Changing a minibinder's side chains against a DUF2169 protein

The target was a DUF2169 domain-containing protein from Myxococcota.

Target sequence: MSQPPLDNKTDFAAHPQLLVDRDGEQLVTIVKASFELQDDGSLELAPPERTRGVRLADLPWEEKKPESVAYPADVCLFKPATDVIFVATAYAPNGKAVPSFDVRVEVGPLKKSLVVFGKRLWVDKGAALTAPAPIEQIDMRYDHAWGGRDDDDPAAPLEEPRNPIGTGVTRAPASLTHQPAPAIEDPSYPIRTAKTAPPPAGIGAVGRHWEPRRGYAGTYDAAWRENRAPLLPEDFDHRFNLCASPGLIADPPLAGGEPVRALNLTPEGALSFELPKVQVEIEFHVKDRAPVAFAPHLDTVLVDLYATGPQKPVAVEMVWRAHVKAPRRMKDARVIVRERGRA

Starting minibinder, the first reference: MEEIFEEIDEALEKIRKLFKNTDSDDEEDEEIFEQLEAKFEQFLEEIGDDVSEQLRRLFEEIKKQRKSRSFDFFFALHEFYTIFKSIRRYFD

The two are predicted to dock like this:
Amino acid sequence: MSQPPLDNKTDFAAHPQLLVDRDGEQLVTIVKASFELQDDGSLELAPPERTRGVRLADLPWEEKKPESVAYPADVCLFKPATDVIFVATAYAPNGKAVPSFDVRVEVGPLKKSLVVFGKRLWVDKGAALTAPAPIEQIDMRYDHAWGGRDDDDPAAPLEEPRNPIGTGVTRAPASLTHQPAPAIEDPSYPIRTAKTAPPPAGIGAVGRHWEPRRGYAGTYDAAWRENRAPLLPEDFDHRFNLCASPGLIADPPLAGGEPVRALNLTPEGALSFELPKVQVEIEFHVKDRAPVAFAPHLDTVLVDLYATGPQKPVAVEMVWRAHVKAPRRMKDARVIVRERGRA
Amino acid sequence: MEEIFEEIDEALEKIRKLFKNTDSDDEEDEEIFEQLEAKFEQFLEEIGDDVSEQLRRLFEEIKKQRKSRSFDFFFALHEFYTIFKSIRRYFD
């Protein structure tokens, strides 16, 4: 299959793609740099065998539960801020099982704290919880947070729209007796009863069809179907493409160089490094148009702390993108990708 | 080469019909989806293995959402259209 010629003058991954958006057909080019944490605390570009490509679809925590996203897709037209996403297992401090422990992340100005609890069961028909059992580790996925759905009465389905895959939502609190409670909480909104209904707590990707993302997608009514489809609605908002957890979207965007800190997301307990300072230029040459070059902002930082070891170091993905109106033929475009600096 | 263009153009037209069918019976929609599935699978055999699994996941999500006639269905259908349109443009 023929693609527009790509002159990639970087050691980064680059992927040109056609997208249909609100304003017609667009040619986007997405650039991803993959860095790995070294023993001396520096980040170095991943070697060729571990270079990460532009991700075309969401990758779930488990294949049988595709709505539980671990690594979100990179393909979209534009992100108006920086998404910061952690893919991680949380570890109890000092390698010892405890009833609860804190998790903290910091990336530049962004700071977020969560609490992890060992197994608790609903009692008293959802009015109380057992004391948490000791826990050593847990994957930081939205399945373990407040949320979920209750479809037992199909005439009156109930769902937590901010996290439909979580735990705790029910029309019948008595049915929760001896069922697990959510393990991950925002410490400002502790879960006490099945009626607490706090904001779901996480540091990973939010699903495409969950609030607030769903609210940015626009209006898909009969008028849109008749007059605009297959284009996105006129009221589509590009904030739909931001998939980081609440509190982990940077606006204004991150520039690189920011400190990154994580507590209890590695077996060693504390992790600290600085994002590389990288600037990318994406230049489009389209037949019968003047060339256009963009210096896009950093729009995605993914910190991969999951299943790390000798074969999989701590890794950081950094993503940039730019777009132009699509050419008449894809072969009528040429894309040049350059690195403009790394400190 | 010419035959694959015609098949892609036919798929795009079927997708456009699905956008407009608000009250079509289940048999008509089901036939359209069966025809799209057959063409999509045939097409995946021609484009290579490295993108096939990702595209199959998207198609399965679209099929899962097809009865809802809601945001989930129409947004997935938009993504599906975008994929076929992108592929068609690469053959221009």

All structures and binding effects described here were computed, not measured.

The first mutant paired Gln54Glu with Phe75Lys, and its predicted affinity was far lower than the reference's. In the binder's third helix, Gln54 had rested against target Leu56 and Ala57, while Phe75, in the fourth, met target Tyr220, Leu232 and Phe240. The mutant could not be placed reliably. Burying a charged lysine among those hydrophobic groups was a plausible cause, though the swaps were not tested apart.

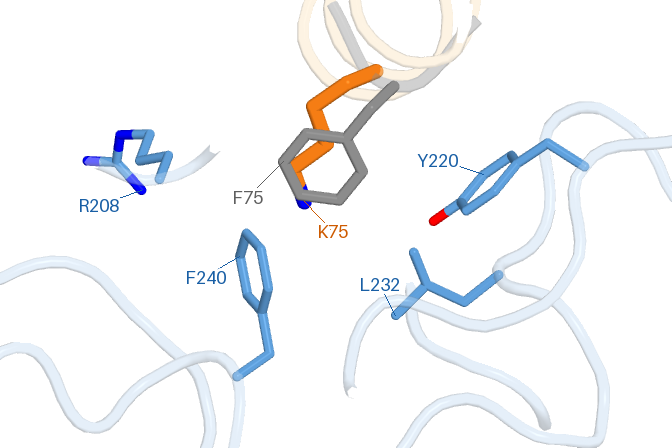
Phe75Lys, with the old side chain in gray, the new one in orange, and target Arg208, Tyr220, Leu232 and Phe240 in blue. Only one of the repeated predictions is pictured each time, with dashes for its possible hydrogen bonds; some don't hold up in repeat predictions, and the text doesn't count them.

Glu79Asp with Ile87Val greatly reduced predicted binding. Both swaps shortened fourth-helix side chains: Glu79 had formed a salt bridge with target Arg208, and Ile87 had touched target Met1. Aspartate may have lacked the reach for that bridge, but no trustworthy model of the complex emerged to show it.

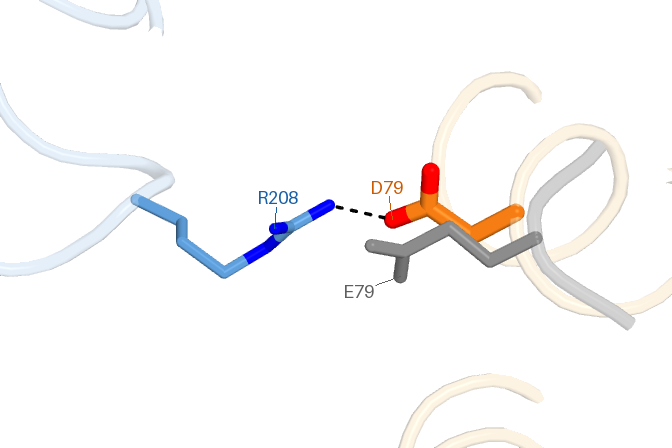
Glu79Asp beside target Arg208.

Phe71Tyr and Lys85Arg together scored above the starting design and made the new reference. In the loop before the fourth helix, Tyr71 kept the ring's contacts with target His209, Arg214, Ala217 and Tyr220 and added a hydrogen bond to His209. Arg85, on that helix, preserved the salt bridge to target Glu25 while trading Leu18 for Val20. Either could have helped, since each retained its predecessor's basic chemistry while finding a new contact.

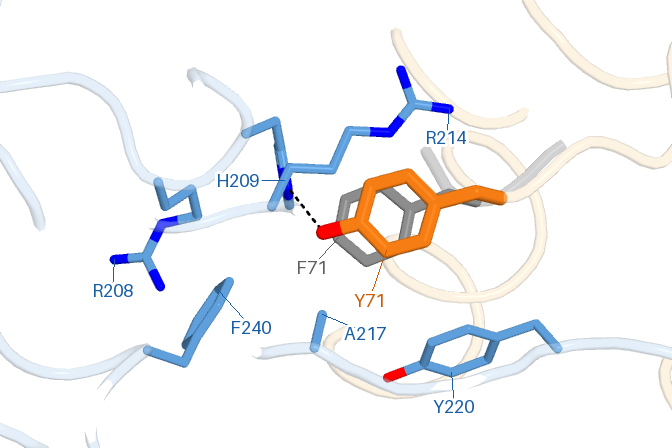
Phe71Tyr among target His209, Arg214, Ala217 and Tyr220.

Next came Ser70Arg, Arg85Phe and Arg89Gln, which improved predicted binding and were all carried forward. The binder shifted on the target. Loop residue 70, previously without a stable partner, formed a salt bridge with target Glu159. Phe85 gave up the bridge to target Glu25 but lay across Leu18, Leu19 and Val20, a greasy stretch suited to an aromatic ring. One helical turn along, Arg89 had also paired with target Glu25 and had bonded to the backbone of Pro327 and Arg328. Gln89 instead hydrogen-bonded to target Gln17 and the backbone of Pro16 and Leu18, a natural job for an amide that can both donate and accept.

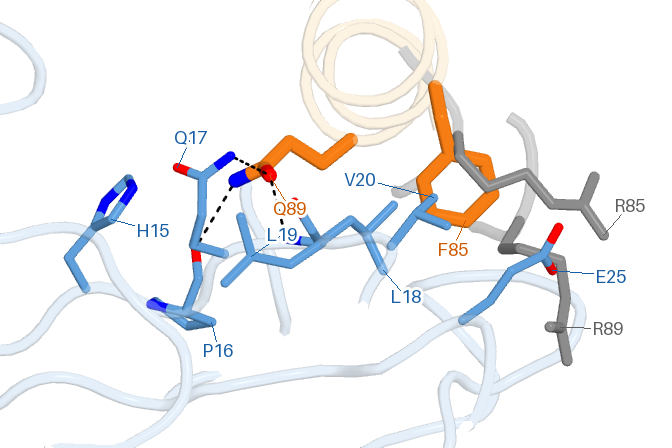
Arg89Gln and Arg85Phe near target His15 through Val20 and Glu25, with the old binder laid onto the new pose.

A mutant carrying Val51Trp, Asp72Val and Phe74Tyr was inferior by the score and was dropped. Third-helix residue 51 went from grazing target Leu56 to contacting Met1 and Gln17, and loop residue 72 moved from target Tyr220 to His209. Tyr74, in the fourth helix, kept the old ring's neighbors, target Tyr220, Trp224 and Arg225. The cost may have arisen nearby, where binder Arg70 lost its salt bridge and binder Arg69 approached the like-charged target Arg149.

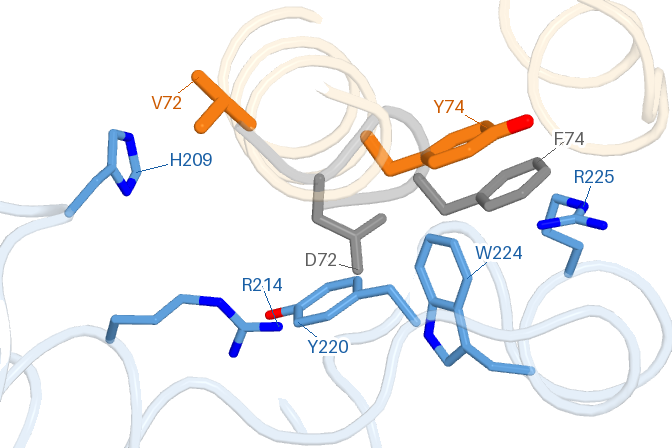
Phe74Tyr and Asp72Val with target His209, Arg214, Tyr220, Trp224 and Arg225.

Combining Arg16Trp with Asp92Ser was predicted to impair binding severely. In the first helix, residue 16 exchanged target Pro230 for Ala229. At the binder's C-terminus, Asp92 had held a salt bridge to target Arg329 and hydrogen bonds to Ser2 and Met330, whereas serine only brushed Met1 and Ser2. A loosened tail may have contributed, as may the bulky tryptophan.

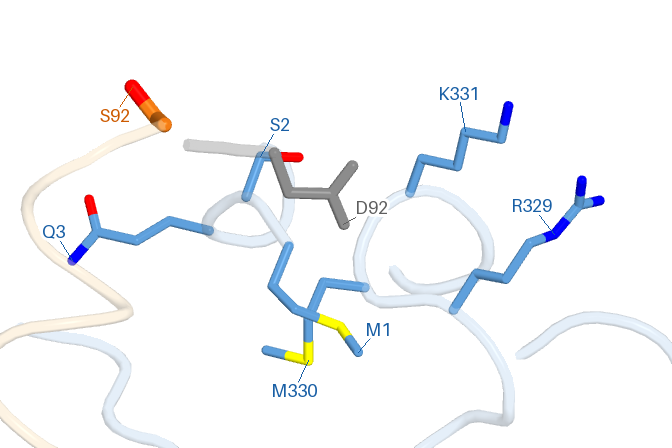
Asp92Ser near target Met1, Ser2, Arg329 and Met330.

With Phe19Tyr, Arg70Lys and Tyr81Trp, the design scored far below the reference. First-helix Phe19 had nestled against target Trp224, Ala229 and Pro230, but tyrosine made only a backbone hydrogen bond to Arg225, suggesting that this nonpolar patch disfavored a hydroxyl. Lys70 failed to keep the bridge to target Glu159 despite its positive charge. Fourth-helix Trp81 touched target Val20 and Pro230, just as tyrosine had.

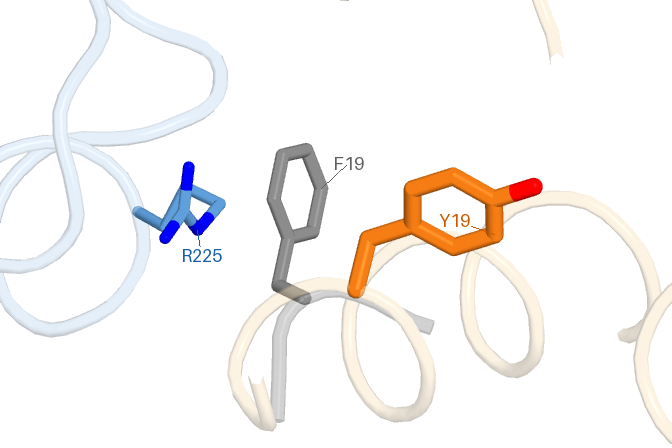
Phe19Tyr and target Arg225, with the old binder superimposed on the new pose.

Two third-helix swaps, Arg57Lys and Glu61Leu, lowered predicted affinity. Arg57 had contacted target Ala57 and formed a salt bridge with Glu63, while the shorter lysine simply leaned on Leu59. Residue 61 went from skimming target Arg208 to lying against Asp58. Losing a charge pair and setting leucine beside an acid were both possible penalties.

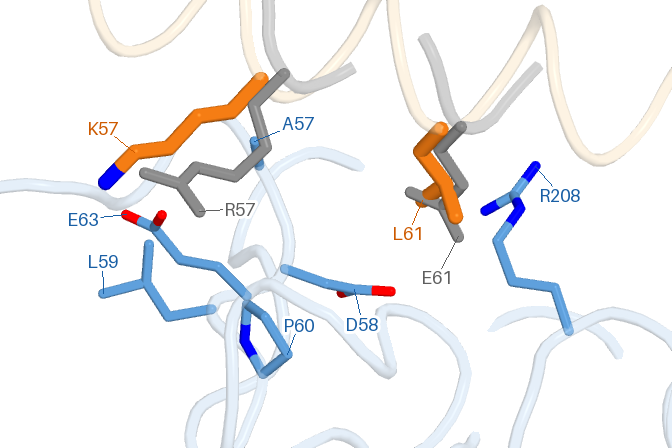
Arg57Lys and Glu61Leu alongside target Ala57, Asp58, Leu59, Glu63 and Arg208.

Thr22Ile plus Asp92Gly reduced predicted binding, so the reference stood. Loop residue 22 lost only a faint contact with target Arg225. The tail seemed the likelier cause, because glycine, lacking a side chain, replaced aspartate's salt bridge and hydrogen bonds with glancing contacts to target Ser2, Arg329, Met330 and Lys331.

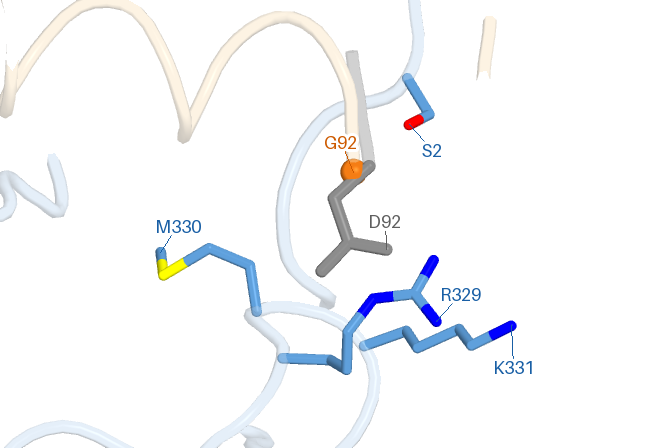
Asp92Gly with target Ser2, Arg329, Met330 and Lys331.

The mutant with Arg69Pro and Ser86Met was superior by the score and became the reference. Arg69 had lacked a lasting partner, but proline settled against target Pro157 and Glu159 and may have stiffened the binder's loop. In the fourth helix, Ser86 had touched target Leu18. Methionine reached Gln17 and Leu19, with a backbone hydrogen bond to Gln17, and its long nonpolar side chain plausibly covered that target strand better. Neither swap could be credited alone.

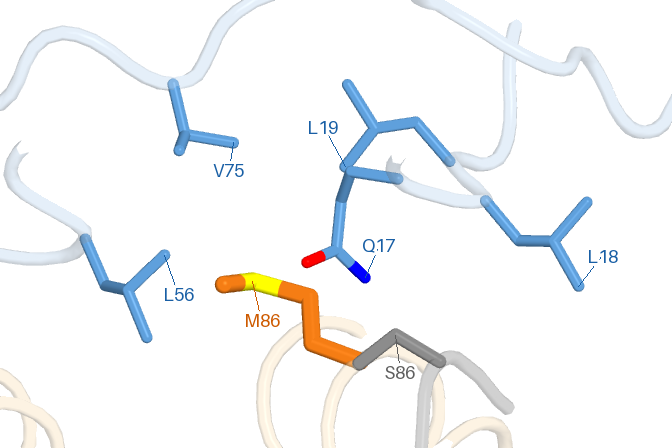
Ser86Met among target Gln17, Leu18, Leu19, Leu56 and Val75.

For Phe19Gln, Val51Ile and Asp92Met, predicted affinity was lower than the new reference's. Gln19 lost the ring's hold on target Trp224, Ala229 and Pro230, while Ile51 met target Leu56 as valine had. Met92 lay against target Leu18 and Met330. In this reference Asp92 made only a backbone hydrogen bond to target Ser2, so a broken salt bridge could not explain every setback involving the tail.

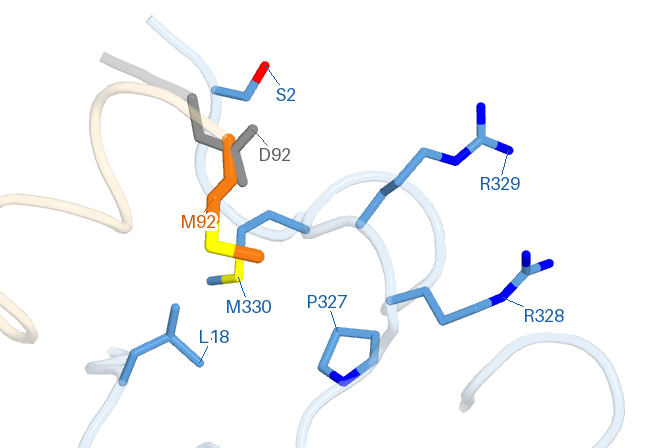
Asp92Met near target Ser2, Leu18, Arg329 and Met330.

Phe19Gln returned with Glu61Asp and Phe74Val, and this mutant scored below the reference. Asp61 turned a contact with target Arg208 into a salt bridge, and Val74 touched target Tyr220 and Trp224 as well as the ring's partner, Arg225. Gln19 reached target Ala229 and made a backbone hydrogen bond to Arg225, but missed Trp224 and Pro230. Every replacement of binder Phe19 shared that loss, making it a reasonable suspect.

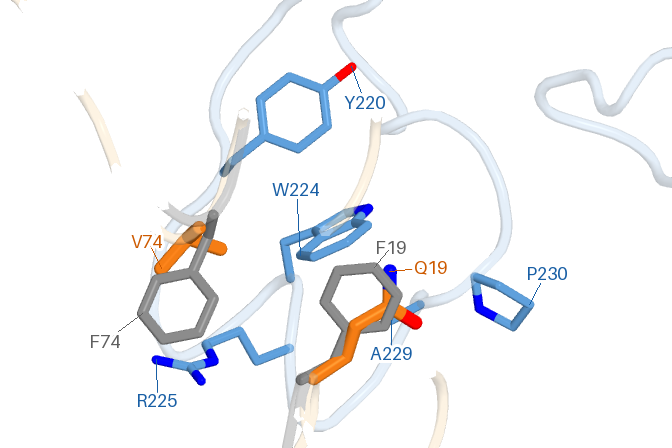
Phe19Gln and Phe74Val with target Tyr220, Trp224, Arg225, Ala229 and Pro230.

Ser68Lys, Phe74Glu and Met86Val sharply reduced predicted binding. Loop residue 68 lost a hydrogen bond to target Glu159 and brought a positive charge near Arg149. Val86 still touched target Gln17 but no longer Leu19. Glu74 gained a salt bridge with target Arg225, yet binder Phe19 came away from target Trp224 and Ala229. One new charge pair apparently could not offset the lost packing and likely repulsion.

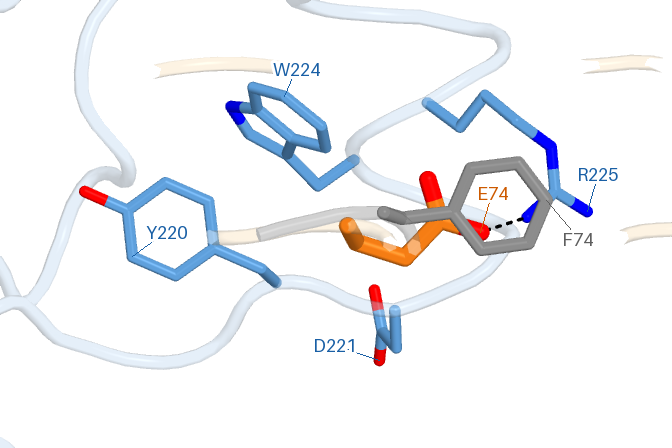
Phe74Glu beside target Tyr220, Asp221, Trp224 and Arg225.

Arg57Tyr with Phe75Tyr scored far below the reference. Tyr57 stayed against target Pro60 but lost Leu59 and arginine's hydrogen bond to the Asp58 backbone. Binder Phe75 had by now settled among target His209, Arg214, Ala217 and Tyr220, whereas tyrosine met Tyr220, Leu232 and Phe240. As with lysine earlier, added polarity may have been unwelcome there, although neither swap was tried alone.

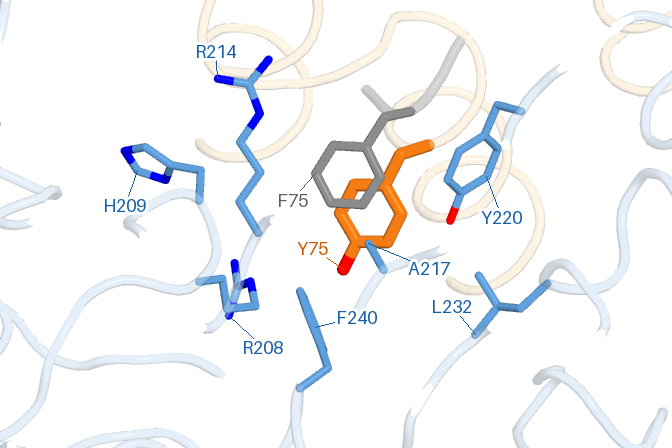
Phe75Tyr among target His209, Arg214, Ala217, Tyr220, Leu232 and Phe240.

The best design overall carried Arg69Pro, Ser70Arg, Phe71Tyr, Lys85Phe, Ser86Met and Arg89Gln. Its predicted affinity was far higher than the starting design's, and its interface was modelled with confidence.

Final sequence: MEEIFEEIDEALEKIRKLFKNTDSDDEEDEEIFEQLEAKFEQFLEEIGDDVSEQLRRLFEEIKKQRKSPRYDFFFALHEFYTIFFMIRQYFD

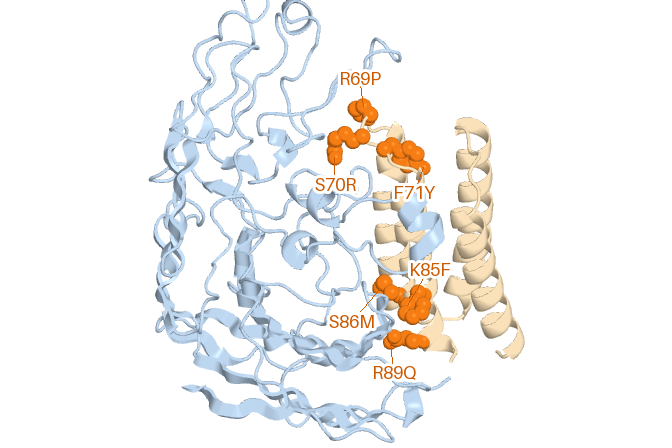
The whole final complex, with the target pale blue, the binder pale orange and the side chains that differ from the start as orange spheres.

The predictions favored an interface built around the binder's fourth helix, though grouped swaps left each position's preference an inference. Hydrophobic side chains suited three target patches: binder Phe85 and Met86 along Gln17 to Val20, binder Phe75 beside Ala217 and Tyr220, and the first helix's Phe19 against Trp224, Ala229 and Pro230. Around these, the favored polar residues had reach, with Gln89 bonding to the target backbone, Glu79 to target Arg208, Arg57 to the backbone of target Asp58, and Arg70 to target Glu159 and Glu211. Proline suited loop position 69, and every mutant that replaced Asp92 scored lower.

The changes to avoid, by these predictions, were adding polarity at binder positions 19 and 75, even a single hydroxyl, shortening the side chains at 57, 70, 79 and 86, and placing positive charge near target Arg149.